Mutating a nanobody against molybdenum cofactor biosynthesis protein D

A glutamate near the end of a helix stands out at this site, a charged residue beside a patch of alanine, valine and leucine side chains that runs across to a beta strand. The target is molybdenum cofactor biosynthesis protein D from Methanomicrobiales, and the binder is a nanobody. All structures and binding outcomes here are computed, not measured.

Target sequence: MQIRVRAFARLREAIGGDLTLEVPRGATMAGLLAAVGEVSGEAHKALFGKNGELQGYVILMHNGRRVRRAEVETLALADGDEVALFPPVAGG

Starting nanobody: QLQLVESGGGLVQAGGSMRLSCAASRNIISYNMGWHRQAPGKQRELVAKIVDGILVYADSVKGRFTISRDNTKNTVYLQMNSLKVEDTAVYYCAAFDKSEEEEYWGQGTQVTVSS

Computed backbone of the complex, before any changes:
């Protein structure tokens, strides 16, 4: 099953642009994010803290809907889903 | 000290297909194996990677390229279909050891796509 990942602003630079991942059936948002973080050391540092926790500043969108951190471990993905990764708005 | 040797590169017409192979000097099951490429005057970029059984593709190659591995032969493949002139680059096989945070790279194989 294929998931498209779009990254924006400084997260785009760290991840290297848009990615398509082929994940097993039943994959969750957490599993997807772990795989994205293994693309490079820069991607890992941008997405995860020293303890392996998702960085608190990362804003997650799933098919245009914001995903809460509590949902990350349980949110199941479907074929053709789009996940977007944003940093917080600069200027704040 | 993992050693990686790429093969299968060469000249191909646009729209054509080519398969790259990467032979490893030892067992690769514990590594995240991938392909990167570098076109003249550009930075090296990810093409495809296998991460714990998850296949990751750059959006520019999705649907055209397929990464696979054969652990019994310690070999990783990149099947490239519907090749475009912009796919012209040196293609590098890479292995990433998660536990040691080490990266191993091959010498590269040239792929040239002519129109």
């Amino acid at each position: 099953m294929q998931i498209r990942v779009r990254a924006f602003a400084r997260l785009r630079e760290a991840i290297g642009g848009d990615l398509t991942l082929e994940v097993p059936r039943g994959a969750t948002m957490a599993g997807l994010l772990a795989a994205v973080g293994e693309v490079s050391g820069e991607a890992h540092k941008a997405l995860f803290g020293k303890n392996g926790e998702l960085q608190g500043y990362v804003i997650l969108m799933h098919n245009g809907r914001r995903v809460r951190r509590a949902e990350v471990e349980t949110l199941a993905l479907a074929d053709g889903d789009e996940v977007a990764l944003f940093p917080p708005v600069a200027g704040g | 000290q993992l050693q990686l040797v790429e093969s299968g590169g060469g000249l191909v017409q646009a729209g054509g297909s080519m398969r790259l192979s990467c032979a490893a000097s030892r067992n690769i099951i514990s590594y995240n194996m991938g392909w990167h490429r570098q076109a003249p005057g550009k930075q090296r970029e990810l093409v495809a990677k296998i991460v714990d059984g998850i296949l990751v593709y750059a959006d520019s190659v999705k649907g055209r390229f397929t990464i696979s591995r054969d652990n019994t032969k310690n070999t990783v493949y990149l099947q490239m279909n519907s090749l475009k002139v912009e796919d012209t680059a040196v293609y590098y096989c890479a292995a990433f050891d998660k536990s040691e945070e080490e990266e191993y790279w091959g010498q590269g194989t040239q792929v040239t796509v002519s129109s």

Numbering is sequential along each chain and follows no antibody scheme. That glutamate is the target's Glu38. In the starting model, the nanobody's Leu55, Tyr57 and Asp59 form backbone hydrogen bonds with Glu22, Thr20 and Asp18 of the target strand. Its CDR2 side chains Val51, Ile54 and Val56 cover the hydrophobic patch, while its Lys49 reaches the helix backbone. Each mutant is made from and compared with the baseline, the best design up to that point.

Leu55Thr, in CDR2, is predicted to diminish binding. The leucine makes a backbone hydrogen bond with the target's Glu22 and also rests against that residue. Threonine keeps the hydrogen bond but loses the packing, probably because its shorter side chain cannot cover the glutamate's aliphatic stem. The starting design remains the baseline.

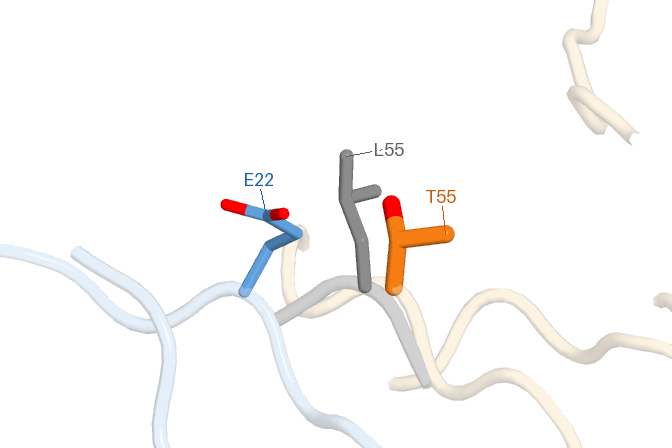
Leu55Thr beside the target's Glu22, with the old side chain gray, the new one orange and target residues blue. Only one of the repeated predictions is pictured each time, with dashes for its possible hydrogen bonds; the text follows the consensus of the predictions, so the two can differ.

Ile54His with Tyr57Asp is predicted to be very harmful. In the baseline, Ile54 sits against the target's Leu21, Val23 and Ala35, and Tyr57 lies against its Glu22. The mutant cannot be placed reliably on the target. A polar ring on a hydrophobic patch and a carboxylate beside a glutamate are both plausible causes, and their effects cannot be separated here.

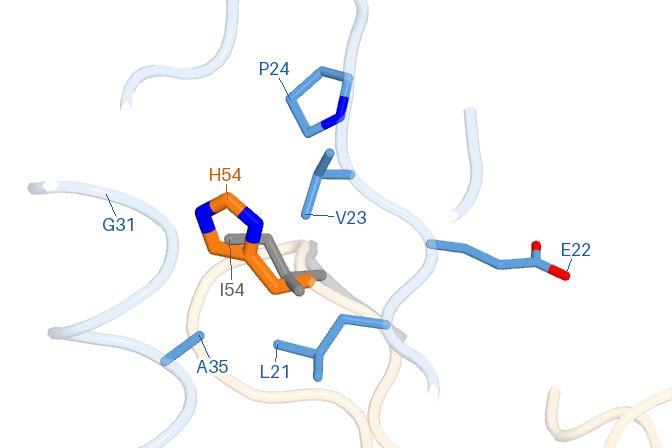
Ile54His laid onto the earlier pose, with the target's Leu21, Val23 and Ala35.

Val56Ala is predicted to diminish binding sharply. The valine contacts Leu19 and Leu21 on the target strand, and with alanine there is no dependable binding pose. Since nothing else changes, the likely lesson is that this position needs enough nonpolar bulk to reach the leucines.

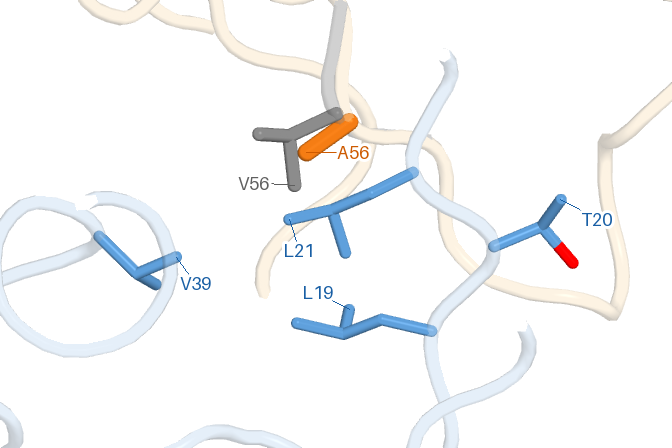
Val56Ala with the target's Leu19, Thr20, Leu21 and Val39.

Combining Lys49Met with Ile54Glu is predicted to do severe harm, and the modelled placement becomes uncertain. Methionine cannot donate the lysine's hydrogen bonds to the backbone of the target's Glu38 and Val39. Glutamate brings a charge to where Ile54 meets hydrocarbon, and burying an unpaired charge is generally costly. Either mutation could be responsible.

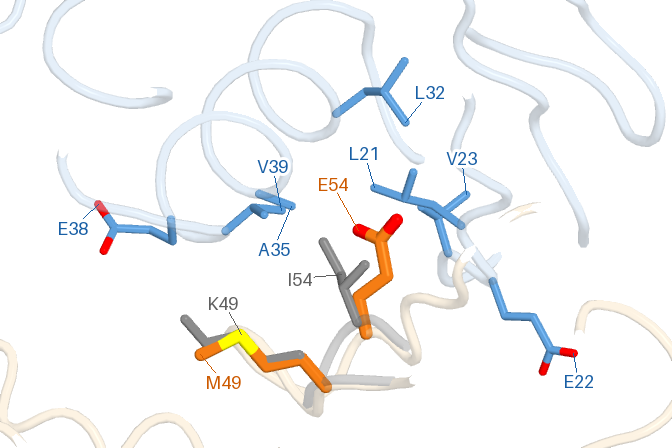
Lys49Met and Ile54Glu laid onto the earlier pose, near the target's Leu21, Val23, Ala35, Glu38 and Val39.

On its own, Lys49Glu is predicted to be very harmful. Lysine's amino group suits the backbone carbonyls at the end of the target helix, whereas a carboxylate would face those oxygens and the nearby Glu38 with nothing to donate. That repulsion is an inference, because the mutant has no trustworthy pose to inspect.

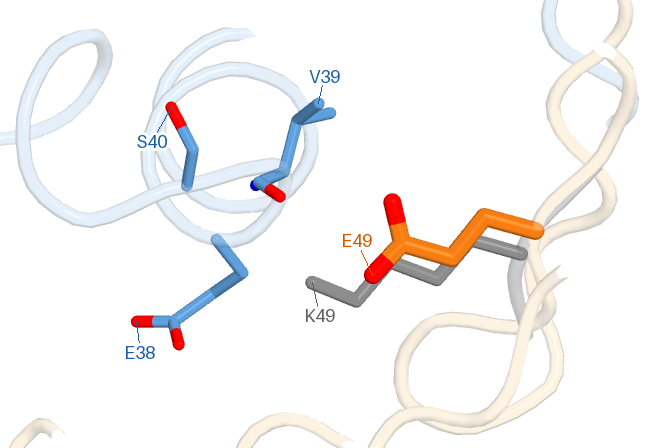
Lys49Glu beside the target's Glu38, Val39 and Ser40.

Val56Ile with Phe96Tyr is predicted to boost binding. Isoleucine keeps the valine's contacts with the target's Leu19 and Leu21 and extends to Ala35 and Val39, bridging strand and helix. In CDR3, Phe96 has no consistent contact, while the tyrosine just grazes the target's Glu38. The nanobody's Val51 loses its contact with Ala35. Fuller packing at position 56 is a reasonable explanation, though neither mutation is tested alone. Both enter the baseline.

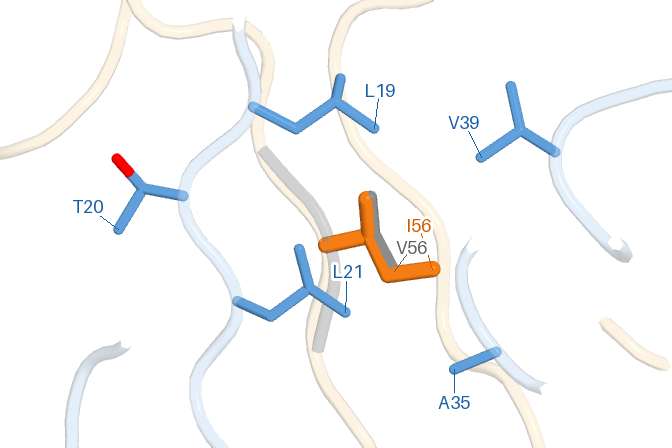
Val56Ile among the target's Leu19, Leu21, Ala35 and Val39.

Ile54Leu together with Leu55Lys is predicted to diminish binding greatly, leaving no well-defined complex. Leucine is about as hydrophobic as isoleucine but branches differently, so it may fit the target's Leu21, Val23 and Ala35 less well. Lysine could in principle pair with the target's Glu22, where Leu55 rests, but any such attraction does not rescue this combination.

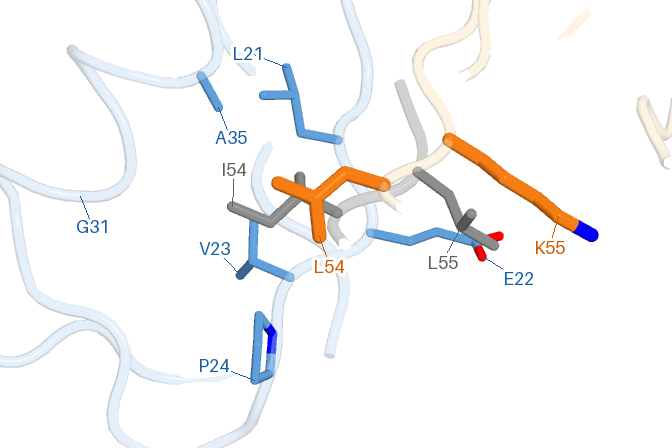
Ile54Leu and Leu55Lys with the target's Leu21, Glu22, Val23 and Ala35.

The CDR3 pair Glu102Thr and Glu103Asp is predicted to be helpful. Neither glutamate holds a contact with the target, and neither does the new threonine, but Asp103 settles against the target's Ser40 and hydrogen bonds to the backbone of Gly41.

The rest of the interface adjusts too. The nanobody's Asn32 gains a hydrogen bond to the backbone of the target's Glu38, while its Lys49 loses one there. Its Leu46 and Val51 pick up the target's Leu19 and Ala35 respectively, and its Ile56 lets go of Val39. The shorter acid may fit the helix end better, and shedding a negative charge may help near an acidic site. Both mutations are carried forward.

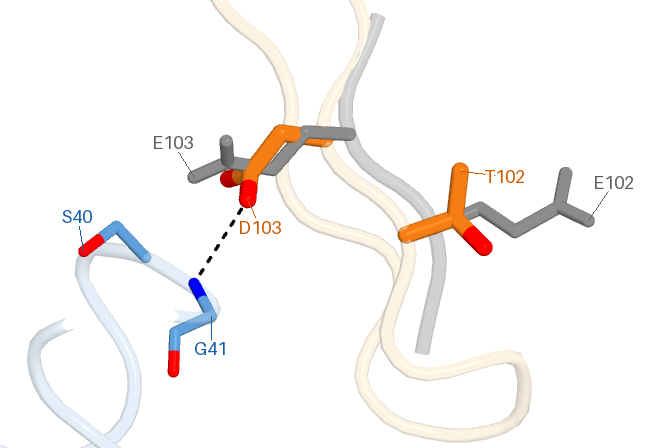
Glu102Thr and Glu103Asp with the target's Ser40 and Gly41, the old binder laid onto the new pose.

Ile54Arg is predicted to be highly harmful. Where isoleucine nestles against the target's Leu21, Val23 and Ala35, arginine only brushes Glu22, Val23, Pro24 and Ala35. This mutant isolates position 54 and suggests that compact hydrophobic packing is worth much more there than a positive charge near Glu22.

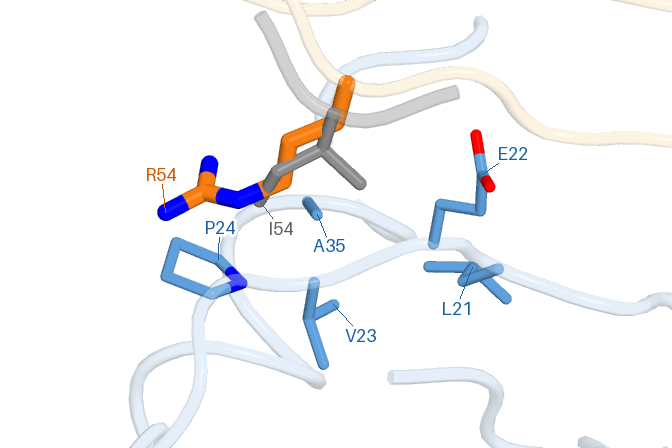
Ile54Arg with the target's Leu21, Glu22, Val23, Pro24 and Ala35.

Together, Ile54Val and Ile56Ser are predicted to diminish binding severely. Between them, the isoleucines cover the target's Leu19, Leu21, Val23 and Ala35. Shortening one and making the other small and polar probably leaves that patch poorly filled, although the mutant's position is too uncertain to show it.

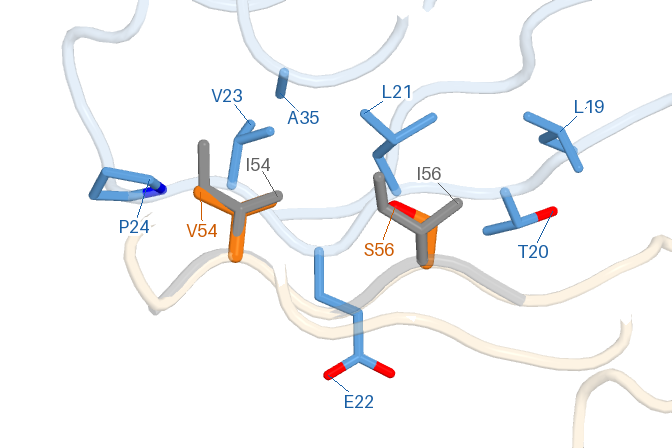
Ile54Val and Ile56Ser laid onto the earlier pose, with the target's Leu19, Leu21, Val23 and Ala35.

Ser30Asn, in CDR1, is predicted to be harmless, with binding about unchanged. Neither side chain makes a lasting contact with the target, which fits a neutral exchange of small polar residues. The baseline keeps serine.

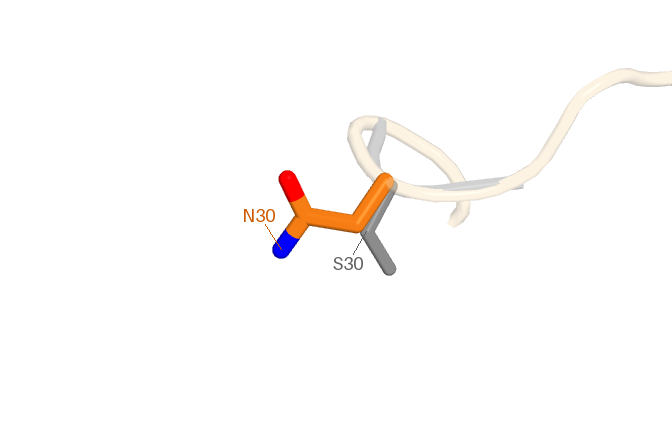
Ser30Asn, with no target residue close enough to draw.

Val51Ala paired with Tyr96Asn is predicted to be very harmful. In the current baseline, Val51 touches the target's Ala35, Glu38 and Val39, and Tyr96 lies along its Glu38, Val39, Ser40 and Gly41. Alanine retains only Glu38, while asparagine touches Ser40 and hydrogen bonds to the Glu38 backbone.

The nanobody's Lys98 also loses a salt bridge with Glu38, and its Asp103 comes away from Ser40. New contacts from its Asn32 to Glu38 and its Ile54 to the target's Pro24 do not compensate. Added hydrogen bonds seem a poor trade for broad packing over the helix end.

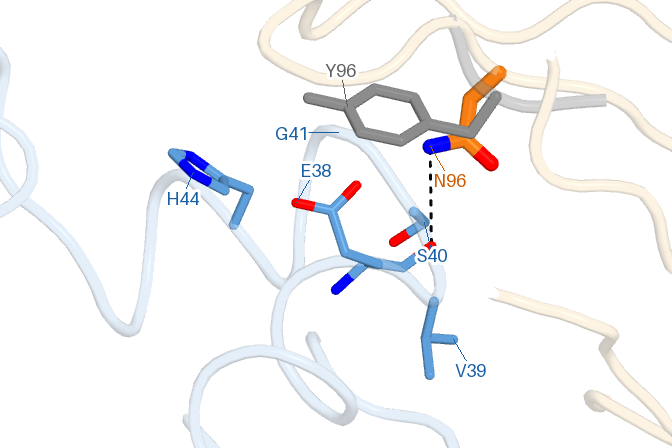
Tyr96Asn with the target's Glu38, Val39, Ser40, Gly41 and His44.

Val51Leu with Ile56Met is predicted to diminish binding by a wide margin. Leucine keeps the target's Ala35 but loses Glu38 and Val39, and methionine gives up the target's Leu19 while reaching Val39. The nanobody's Tyr96 slips off Val39 as well, and relief of the like-charge approach between its Asp52 and Glu38 is not enough to offset the losses. Both replacements are hydrophobic, so shape appears to matter, possibly the beta branching that valine and isoleucine share.

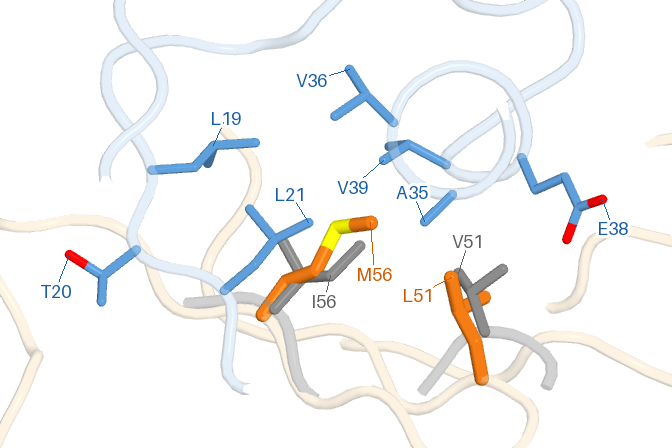
Val51Leu and Ile56Met with the target's Leu19, Leu21, Ala35, Glu38 and Val39.

The single mutation Tyr96Val is predicted to do great harm. The tyrosine spans the target from Glu38 to Gly41, whereas valine holds no stable contact. The nanobody's Lys49 and Ile56 regain their earlier contacts with the helix, but its Asn32, Leu46 and Val51 lose theirs with the target's Glu38, Leu19 and Val39 respectively. Position 96 seems to need the reach and flat surface of a ring.

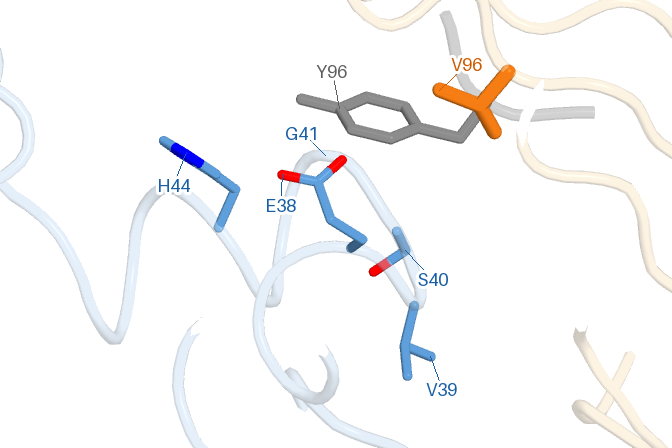
Tyr96Val with the target's Glu38, Val39, Ser40, Gly41 and His44.

Ile54Glu, this time with Lys98Asn, is predicted to diminish binding drastically, and no reliable pose emerges. The glutamate again puts charge where the target offers Leu21, Val23 and Ala35, and asparagine cannot reproduce the lysine's salt bridge with the target's Glu38. The result fits the other substitutions at position 54 but says little about Lys98 alone.

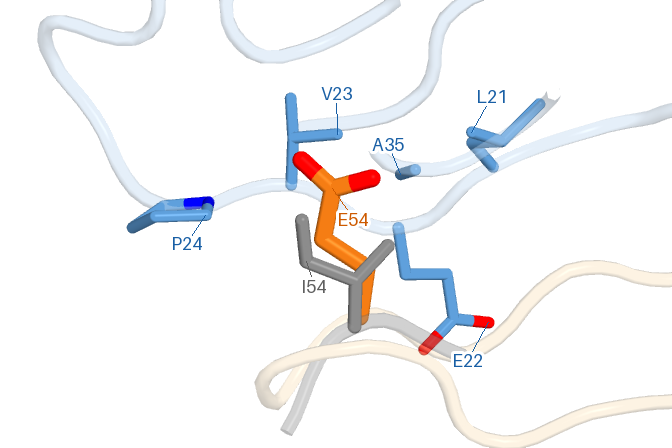
Ile54Glu laid onto the earlier pose, with the target's Leu21, Val23 and Ala35.

Lys49Pro with Asp52Asn is predicted to be harmless, though no better than the baseline. Proline still touches the target's Val39 but loses the lysine's hydrogen bond to its backbone. Asparagine turns a like-charge approach to the target's Glu38 into a hydrogen bond. Elsewhere, the nanobody's Asp59 gains a salt bridge with the target's Arg6, and its Leu46 leaves Leu19.

Gains and losses may be cancelling. Lysine is evidently replaceable in this setting, which suggests that the trouble with Lys49Glu lies largely in the added acid. The baseline stays as it is.

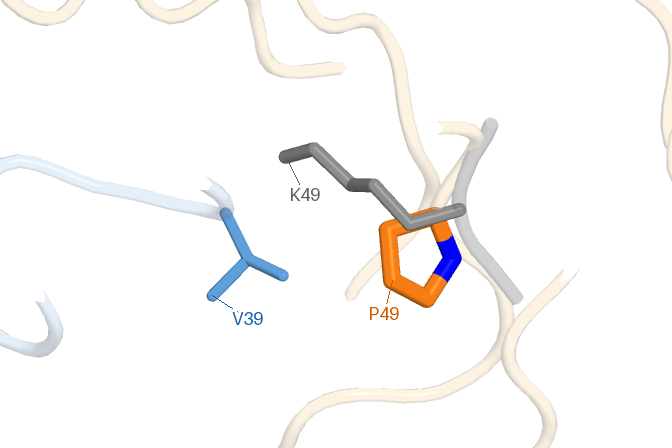
Lys49Pro beside the target's Val39.

Met33Val plus Ser99Pro is predicted to be strongly harmful. Neither position engages the target consistently, before or after, and the only contact lost is between the nanobody's Tyr96 and the target's Val39. The contacts do not explain so large an effect. Altered core packing or CDR3 shape is a possibility.

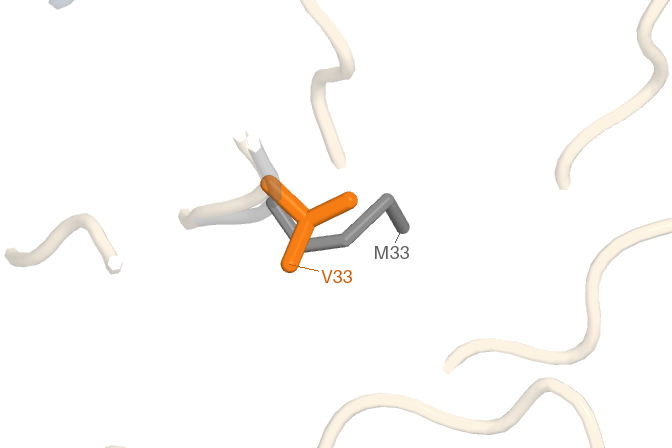
Met33Val, with no target residue near enough to be shown.

Asn32Ala, in CDR1, is predicted to boost binding. The asparagine hydrogen bonds to the backbone of the target's Glu38, and alanine simply rests against that residue. The nanobody's Tyr96 now reaches the target's His44, while both Tyr96 and Val51 lose contact with the target's Val39. A small nonpolar side chain may let the helix end settle more comfortably, with less polar surface to strip of water. The mutation joins the baseline.

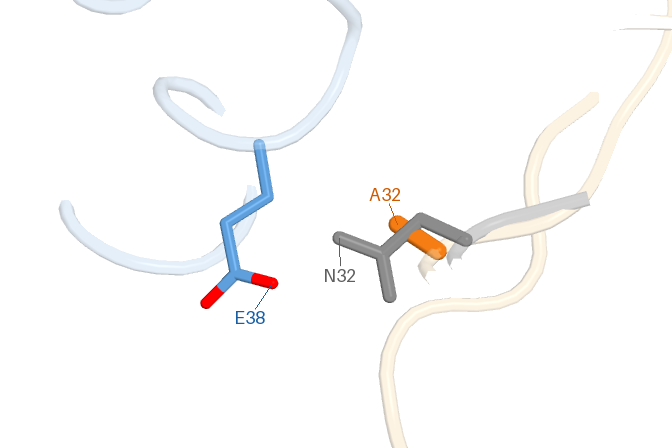
Asn32Ala beside the target's Glu38.

Gly53Ala, in CDR2, is predicted to leave binding essentially unchanged. Glycine and alanine both only skim the target's Glu22 and Pro24, so the extra methyl group apparently finds little to gain or disturb. Glycine stays.

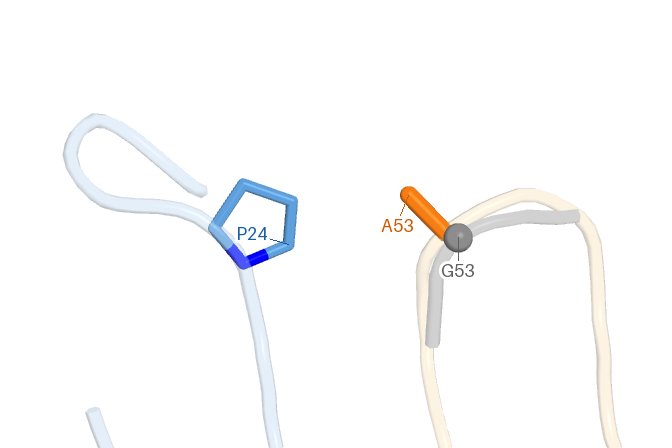
Gly53Ala near the target's Pro24.

The best design overall carries Asn32Ala, Val56Ile, Phe96Tyr, Glu102Thr and Glu103Asp. It is predicted to bind far better than the starting nanobody, and its interface is modelled with confidence.

Final nanobody: QLQLVESGGGLVQAGGSMRLSCAASRNIISYAMGWHRQAPGKQRELVAKIVDGILIYADSVKGRFTISRDNTKNTVYLQMNSLKVEDTAVYYCAAYDKSEETDYWGQGTQVTVSS

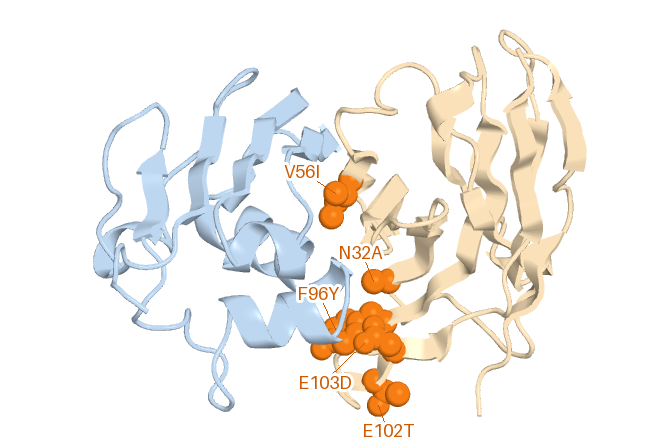
The whole final complex, with the target pale blue, the binder pale orange and the side chains that differ from the start as orange spheres.

Against this target, the predictions favor a binder that pairs its backbone with the exposed strand through positions 55, 57 and 59, and fills the patch between strand and helix with beta-branched hydrophobic side chains. Isoleucine is the preferred residue at 54 and 56, supported by Val51 and the framework's Leu46, and leucine does better than threonine at 55. Around the target's Glu38 and the residues just beyond it, they favor a small alanine at 32, an aromatic ring at 96, and an aspartate at 103 that reaches the Gly41 backbone, the last tested only alongside Thr102.

The predictions argue against charge at binder position 54, an acid at 49, and small side chains at 56 or 96. They also counsel caution with differently shaped hydrophobic residues in CDR2 and with changes at 33 and 99, although that evidence comes from paired mutations. Positions 30 and 53 tolerate the modest changes tried, without any expected gain in binding.